Mutations in a minibinder against an NYN domain-containing protein from Parvibaculaceae

Target sequence: MTANAPDDDAQAGDTPPPSVVVLCNAAPFREGLAHAFGQASADTDPAALADRLAAERGWAISRTNIYHSSDARLDEDHRKWVERLKDTQSTLVTQPGDIRVRMALDGMRALRERQADILLVMGGDTSFMALAQDTRTAAREQKRTIKFASAFAPSSHPLGQTIPSADHSITIDRDMADKCLMPASATAPSRRIYAGRSIDTTSPAAATPQAPAPRRARPRLMPAIYGTGLIASMMALMWEDVVASGGADALDWSAERWSVSTLLALGKSVVWPLYWLARAFGIDAGGA

Starting binder sequence: GREFLEMLRDFIRFMRRMYRDYRSFLRLYREEGLSREDTRLFIEYMRRQFENFMRYMLRKILRL

The two are predicted to dock like this:
Amino acid sequence: MTANAPDDDAQAGDTPPPSVVVLCNAAPFREGLAHAFGQASADTDPAALADRLAAERGWAISRTNIYHSSDARLDEDHRKWVERLKDTQSTLVTQPGDIRVRMALDGMRALRERQADILLVMGGDTSFMALAQDTRTAAREQKRTIKFASAFAPSSHPLGQTIPSADHSITIDRDMADKCLMPASATAPSRRIYAGRSIDTTSPAAATPQAPAPRRARPRLMPAIYGTGLIASMMALMWEDVVASGGADALDWSAERWSVSTLLALGKSVVWPLYWLARAFGIDAGGA
Amino acid sequence: GREFLEMLRDFIRFMRRMYRDYRSFLRLYREEGLSREDTRLFIEYMRRQFENFMRYMLRKILRL
């Protein structure tokens, strides 16, 4: 084969289309579509949707990861939709608990391993601002163009609009979502039982009223007072540190600077009754 | 008053989220194995979440 791949679609170093890794949080993605367009549109295939969004932009999808929490309580239509995702060509990642950490780590790993020119997050929220910032860091360290994109339904909570670090904010319209509906959505209203097999738990005969608790309250009051004072002291001491550094300069503090401020405040707050008492008498108990 | 209570609520909510993320990380790597790179990436993730929250709180305070 002697024909060069045509290099005329990218100049100054003829570049193939950007490769995209898609990270989709299944539950928020579905909830956003349901909220914006109704339940009939909620059964959208995220991989098919991502393919259409990429095609409009000249992007090439390398893979689509869809994340699902295995211990989430889902209504029947949601559960059926998740089961149908297993039959798509996307990768379904299932784990218990909150999957956002897994999504973020998978995204950061993809950046480090140079697997993506674009990270596309669907079903994201403000917690993904950190991943968008990491995308910019990776682009600088690797001296290449890497972009962060977020796709969301209109009228959903504006999570993509609250991520100022995103390079592309993509609004999913109803027509696009409806073109990507999964094939059996029209026949799915019959309720398939979600077959989470669990041990047959025998409830004790009706929850019996508990014996009245003793009305002596003093021990529980002491931990609550201590905890409230600790938190209030933490906030007051951290605010003092911000003011001492010039107020607005704290907007530029690094994580290390914030960590030092937090640790010092925590140390003082652990002994907050003695600390504030000493301060009230003008005794400097040590500025650290 | 009311502003302080809102800030306290936001701070508690943030600390609960950070703790939840930490527990999620421990569960993930207990089940799939822990590598040094995965731990470093998680530390960087947590660091950025903390920075973003502190900037949010400071902007809220300066706005009054």

All structures and binding effects described here were inferred by computation, and none was observed experimentally.

Variant 1. Leu28Asp + Leu58Ala changed a leucine in each binder helix. Leu28 had rested against target Gln95 and Arg102, and Leu58 against target Ala250 and Leu251. Predicted affinity was lower, and the starting design was kept. The variant could not be placed reliably on the target. Both mutations removed nonpolar surface, so either may have been responsible.

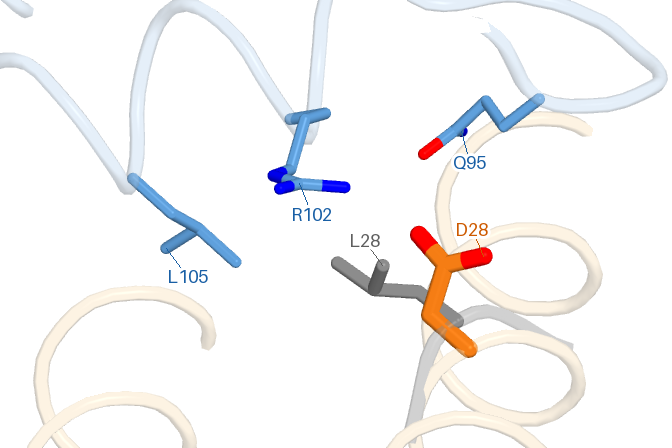
Leu28Asp, overlaid on the earlier pose near target Gln95, Arg102 and Leu105, with the old side chain gray, the new one orange and target residues blue. Throughout, dashed lines are the polar contacts of just the one model drawn; the text follows the consensus of the predictions, so the two can differ.

Variant 2. In Asp38Lys + Arg48Asn, the original Asp38 had formed a salt bridge with target Arg109. Arg48 had lain along target Ala130, Gln133 and Asp134, with a salt bridge to Asp134 and a hydrogen bond to Thr137. The predicted effect was negative, and the binding mode became uncertain. Lysine would bring like charge toward Arg109, while asparagine was probably too short to span the arginine's contacts.

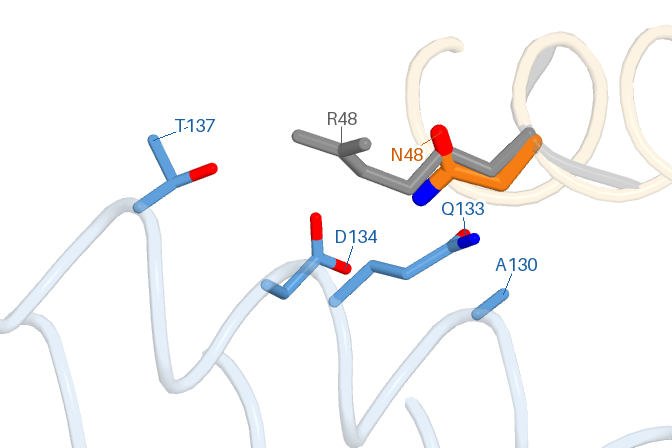
Arg48Asn, overlaid on the earlier pose beside target Ala130, Gln133, Asp134 and Thr137.

Variant 3. Arg47Lys + Asn52Met replaced an arginine with no stable target contact and an asparagine that met target Met129 and hydrogen-bonded to Gln133. Predicted affinity was essentially unchanged, and the pair was not kept. Lys47 grazed target Ala255 and Glu256, Met52 lay against Met129, Ala130 and Gln133, and binder Leu28 lost contact with target Arg102. Added packing may have offset the lost hydrogen bond.

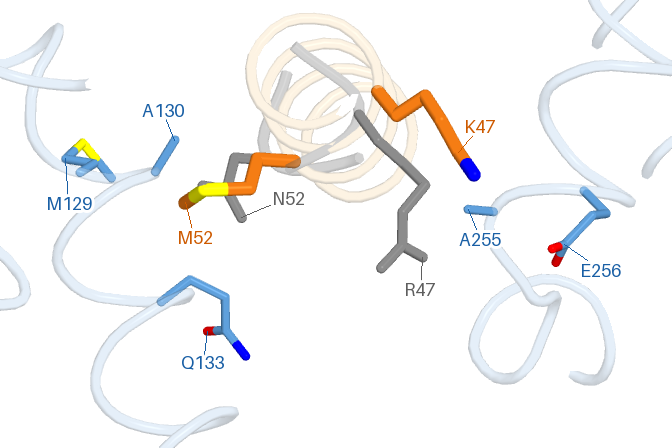
Arg47Lys and Asn52Met with target Met129, Ala130, Gln133, Ala255 and Glu256.

Variant 4. Ser24Gly + Arg55Ala shortened a serine hydrogen-bonded to the backbone of target Asp98 and an arginine without a lasting partner on the target. The pair was expected to hurt binding, and no dependable pose emerged. Glycine could not supply the side-chain hydrogen bond and tends to destabilize helices, although a contribution from Arg55Ala could not be excluded.

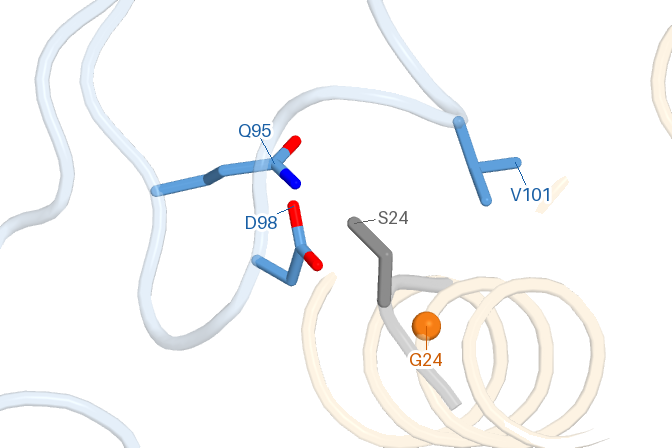
Ser24Gly near target Gln95, Asp98 and Val101.

Variant 5. Leu41Arg + Phe50Tyr altered a leucine nestled among target Met108, Arg109 and Arg112, and a phenylalanine touching target Trp258. The result was a predicted loss, with the binder's position unresolved. An arginine at 41 would face positive charges, and the tyrosine would add a hydroxyl to a largely nonpolar region.

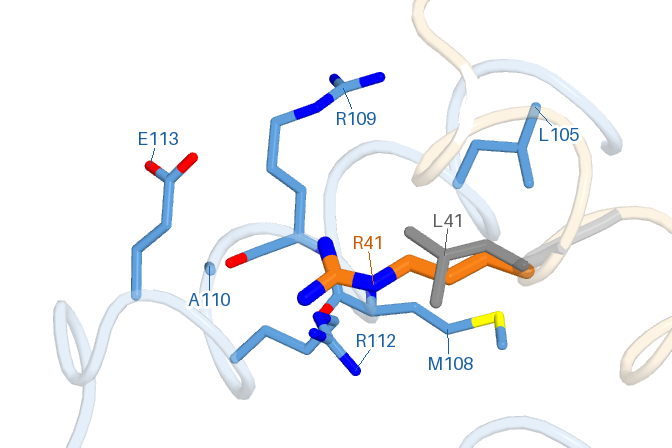
Leu41Arg, overlaid on the earlier pose near target Leu105, Met108, Arg109 and Arg112.

Variant 6. Before Tyr45Arg + Met54Glu, Tyr45 had contacted target Ala104, and Met54 had contacted target Met238 and Trp258. Predicted affinity was lower, and the complex could not be modelled with confidence. Both mutations introduced charge at hydrophobic contacts, where shedding water was probably costly.

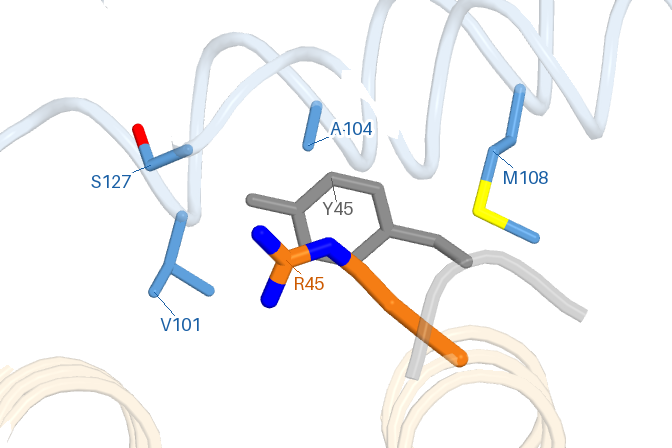
Tyr45Arg near target Val101, Ala104, Met108 and Ser127.

Variant 7. Asp21Ile + Leu62Trp replaced an aspartate that touched target Val101 near the like charge of Asp98, and a leucine that brushed target Ala248. The predicted effect was negative, leaving the starting design still the best design so far. No reliable pose was available to explain this. Any relief of charge repulsion may have been outweighed by a poor fit of the branched isoleucine or bulky tryptophan.

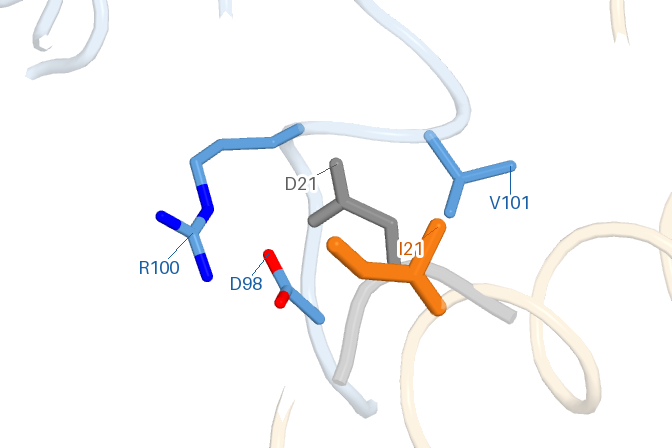
Asp21Ile beside target Asp98, Arg100 and Val101.

Variant 8. Phe11Tyr + Glu44Leu changed a phenylalanine in slight contact with target Met235 and a glutamate close to target Asp134. Predicted affinity was much higher, and this became the best design so far. Tyr11 settled against target Ile231 and Met235, and Leu44 against Met108. Binder Tyr45 gained contacts with target Met108 and Ala130, although binder Gln49 lost its hydrogen bond to the Ser127 backbone. Exchanging a repulsive charge for hydrophobic contact was a plausible cause, but the mutations were not tested separately.

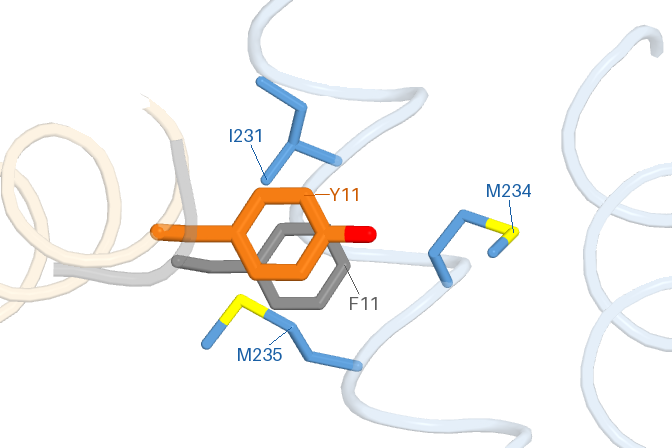
Phe11Tyr with target Ile231, Met234 and Met235.

Variant 9. Glu32Asp + Arg47Tyr modified a glutamate salt-bridged to target Arg102 and an arginine that now skimmed target Ala255. A loss was predicted, so variant 8 was retained. Asp32 kept the salt bridge, Tyr47 found no stable partner, and the binder shifted. Binder Gln49 reached target Ala130, while binder Leu28 left target Gln95. These small changes did not clearly explain the result.

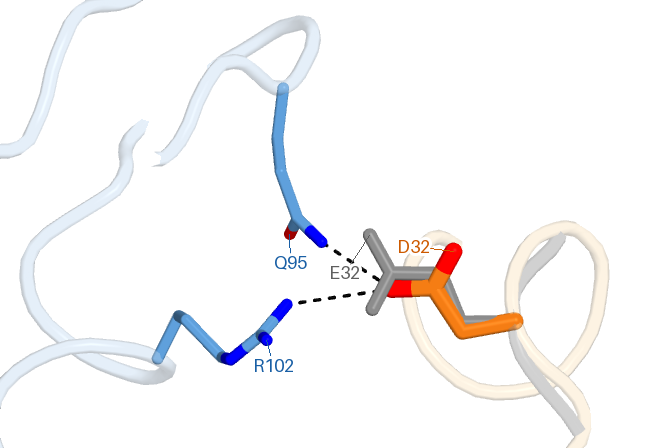
Glu32Asp near target Gln95 and Arg102, with the earlier binder overlaid on the new pose.

Variant 10. With Leu28Ile + Glu37Lys, the residues replaced had contacted target Gln95 and Arg102 (Leu28) and, marginally, target Arg112 (Glu37). The predicted effect was neutral, and neither mutation was carried forward. In a shifted pose, Ile28 retained only Arg102 and Lys37 made no persistent contact. Binder Gln49 regained its bond to the target Ser127 backbone and touched Ala130. Position 28 apparently tolerated a similar hydrophobic residue, and the charge at 37 seemed to matter little.

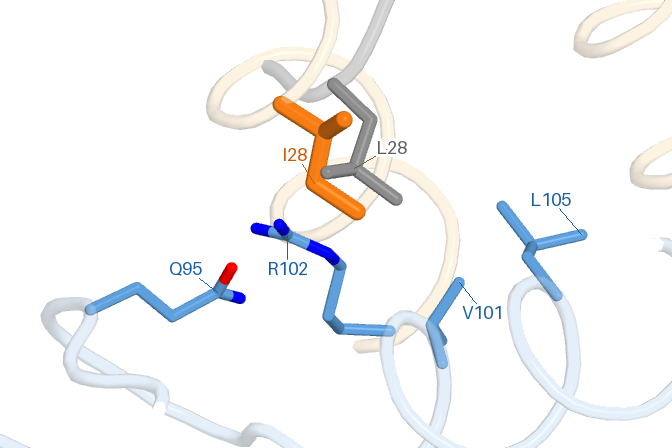
Leu28Ile among target Gln95, Val101, Arg102 and Leu105.

Variant 11. Tyr29Lys + Arg48Tyr replaced a tyrosine lacking stable target contacts and the arginine that engaged target Ala130, Gln133, Asp134 and Thr137. The pair was expected to help binding and became the best design so far. Tyr48 covered the same residues, hydrogen-bonding to Asp134 and Thr137, while Lys29 stayed unengaged. As the pose moved, binder Gln49 recovered its bond to the target Ser127 backbone and binder Leu28 lost target Gln95. The salt bridge at 48 thus appeared dispensable, perhaps because tyrosine offered the reach and packing surface that asparagine lacked. An indirect effect of Lys29 remained possible.

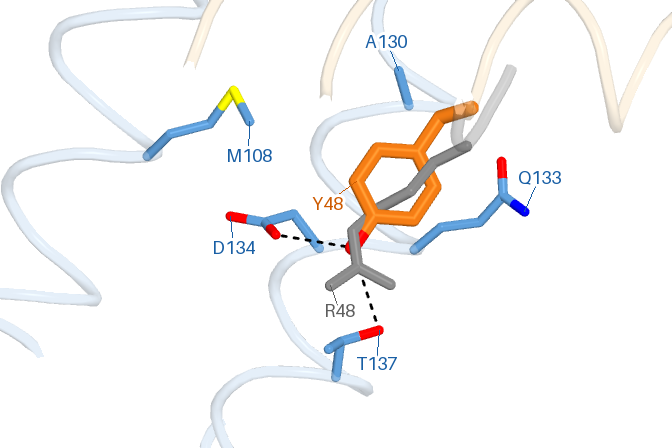
Arg48Tyr with target Ala130, Gln133, Asp134 and Thr137.

Variant 12. Gly1Leu + Arg27Leu changed the unengaged terminal glycine and an arginine that, in the current pose, touched target Pro96 and formed a salt bridge with Asp71. Predicted affinity hardly moved, and variant 11 was retained. Leu1 remained free and Leu27 kept only the proline contact. The binder shifted, separating its Phe25 from target Leu105. The salt bridge probably contributed little.

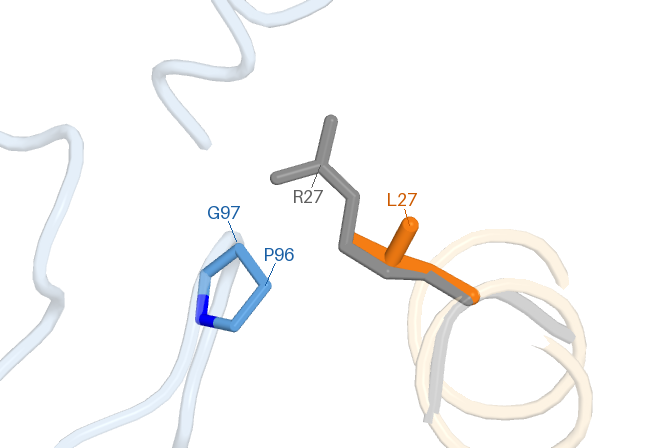
Arg27Leu near target Pro96 and Gly97, with the earlier binder overlaid on the new pose.

Variant 13. At the sites of Tyr11Asn + Leu41Tyr, Tyr11 no longer held a steady target contact, while Leu41 still sat among target Met108, Arg109 and Arg112. The predicted loss was large. Asn11 grazed target Met235. Tyr41 contacted target Ala104, Leu105, Met108, Leu131 and Asp134, and hydrogen-bonded to the Leu131 backbone. The pose shifted: binder Leu44 and Tyr45 lost target Met108, and binder Phe25 lost Leu105. Binder Tyr45 met target Ser127, and target Arg100 paired with binder Asp21 but neared binder Arg17. The larger ring at 41 may have displaced its neighbors, costing more than its own contacts returned.

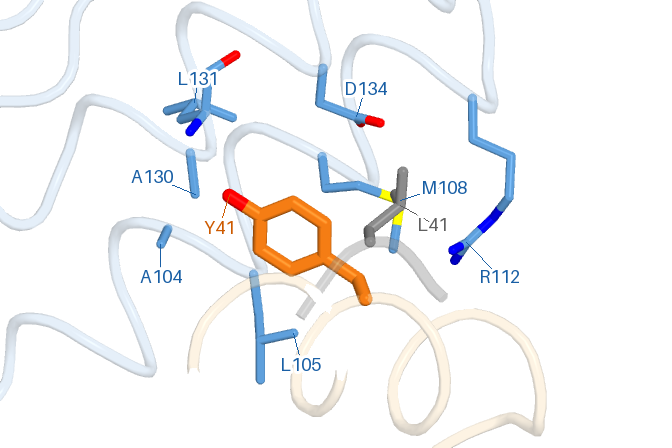
Leu41Tyr among target Ala104, Leu105, Met108, Leu131 and Asp134.

Variant 14. Glu37Ser + Tyr45Ile replaced a glutamate at the edge of target Arg112 and a tyrosine spanning target Ala104, Met108 and Ala130. Predicted affinity was much lower, and no trustworthy pose was found. Since position 37 had tolerated lysine, Tyr45Ile was the likelier cause. Isoleucine, though hydrophobic, probably could not fill the ring's space.

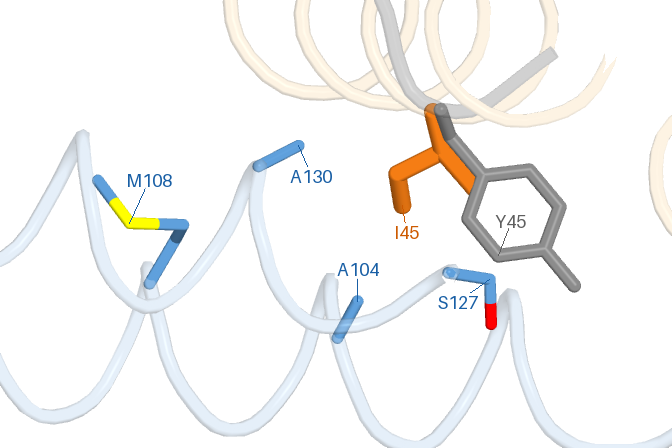
Tyr45Ile near target Ala104, Met108, Ser127 and Ala130.

Variant 15. Phe4Glu + Tyr11Glu replaced a phenylalanine lightly touching target Pro223 and Gly227, and the tyrosine without a stable target partner. The predicted effect was positive, and both mutations were kept. Neither glutamate held a contact with the target. Instead the pose shifted, bringing binder Met15 and Met18 against target Ile231, and binder Tyr19 against target Ala224. Removing the rings may have let the first helix settle differently, so the benefit appeared indirect.

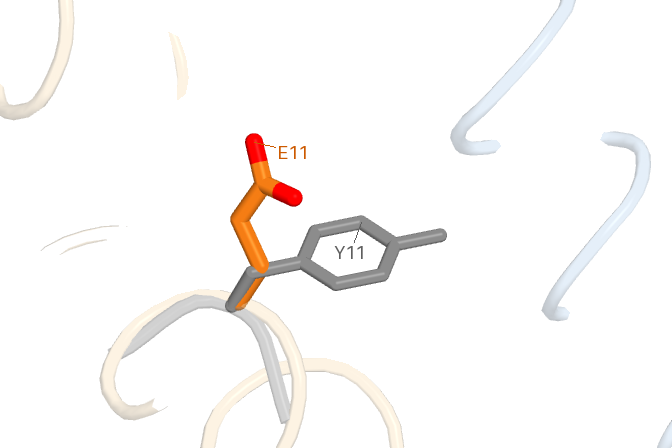
Tyr11Glu, with the earlier binder overlaid on the new pose and no target residue near enough to be drawn.

Variant 15 was the best design overall, with a confidently modelled interface and much higher predicted affinity than the start. It carried Phe4Glu + Phe11Glu + Tyr29Lys + Glu44Leu + Arg48Tyr, position 11 having passed through tyrosine.

Final binder sequence: GREELEMLRDEIRFMRRMYRDYRSFLRLKREEGLSREDTRLFILYMRYQFENFMRYMLRKILRL

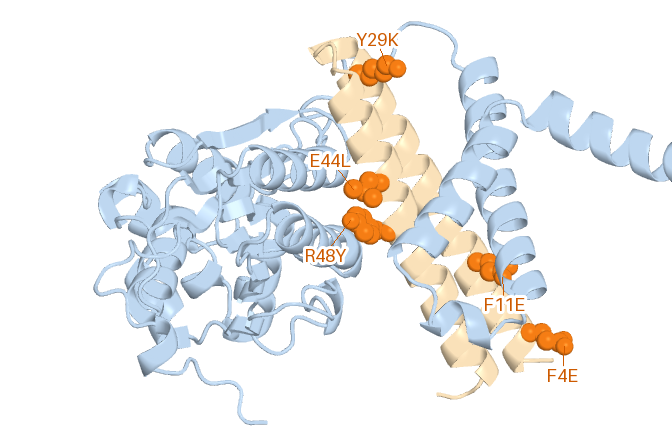
The final complex, with the target pale blue, the binder pale orange and side chains that differ from the start shown as orange spheres.

Because mutations came in pairs, preferences at single positions remained inferences. Around target Met108, the predictions favored leucine at binder positions 41 and 44 and tyrosine at 45. At 48 they favored a long side chain, best of all tyrosine, able to lie along target Ala130 and Gln133 and hydrogen-bond to Asp134 and Thr137. Hydrophobic binder residues, including Met15, Met18, Phe50, Met54 and Leu58, covered the target surface formed by Ile231, Met235, Met238, Trp239, Leu251 and Trp258. The favored design also kept binder Ser24 bonded to the target Asp98 backbone, a nonpolar residue at 28, and acids at 32 and 38 opposite target Arg102 and Arg109. Binder positions 27, 37 and 52 appeared tolerant, and 4 and 11 did not need aromatic rings.

The predictions disfavored variants with charge at binder positions 28, 41, 45 or 54, a reversed charge at 38, a large ring at 41, or shorter side chains at 24, 45, 48 or 58. They also suggested avoiding an acid at 44, next to target Asp134.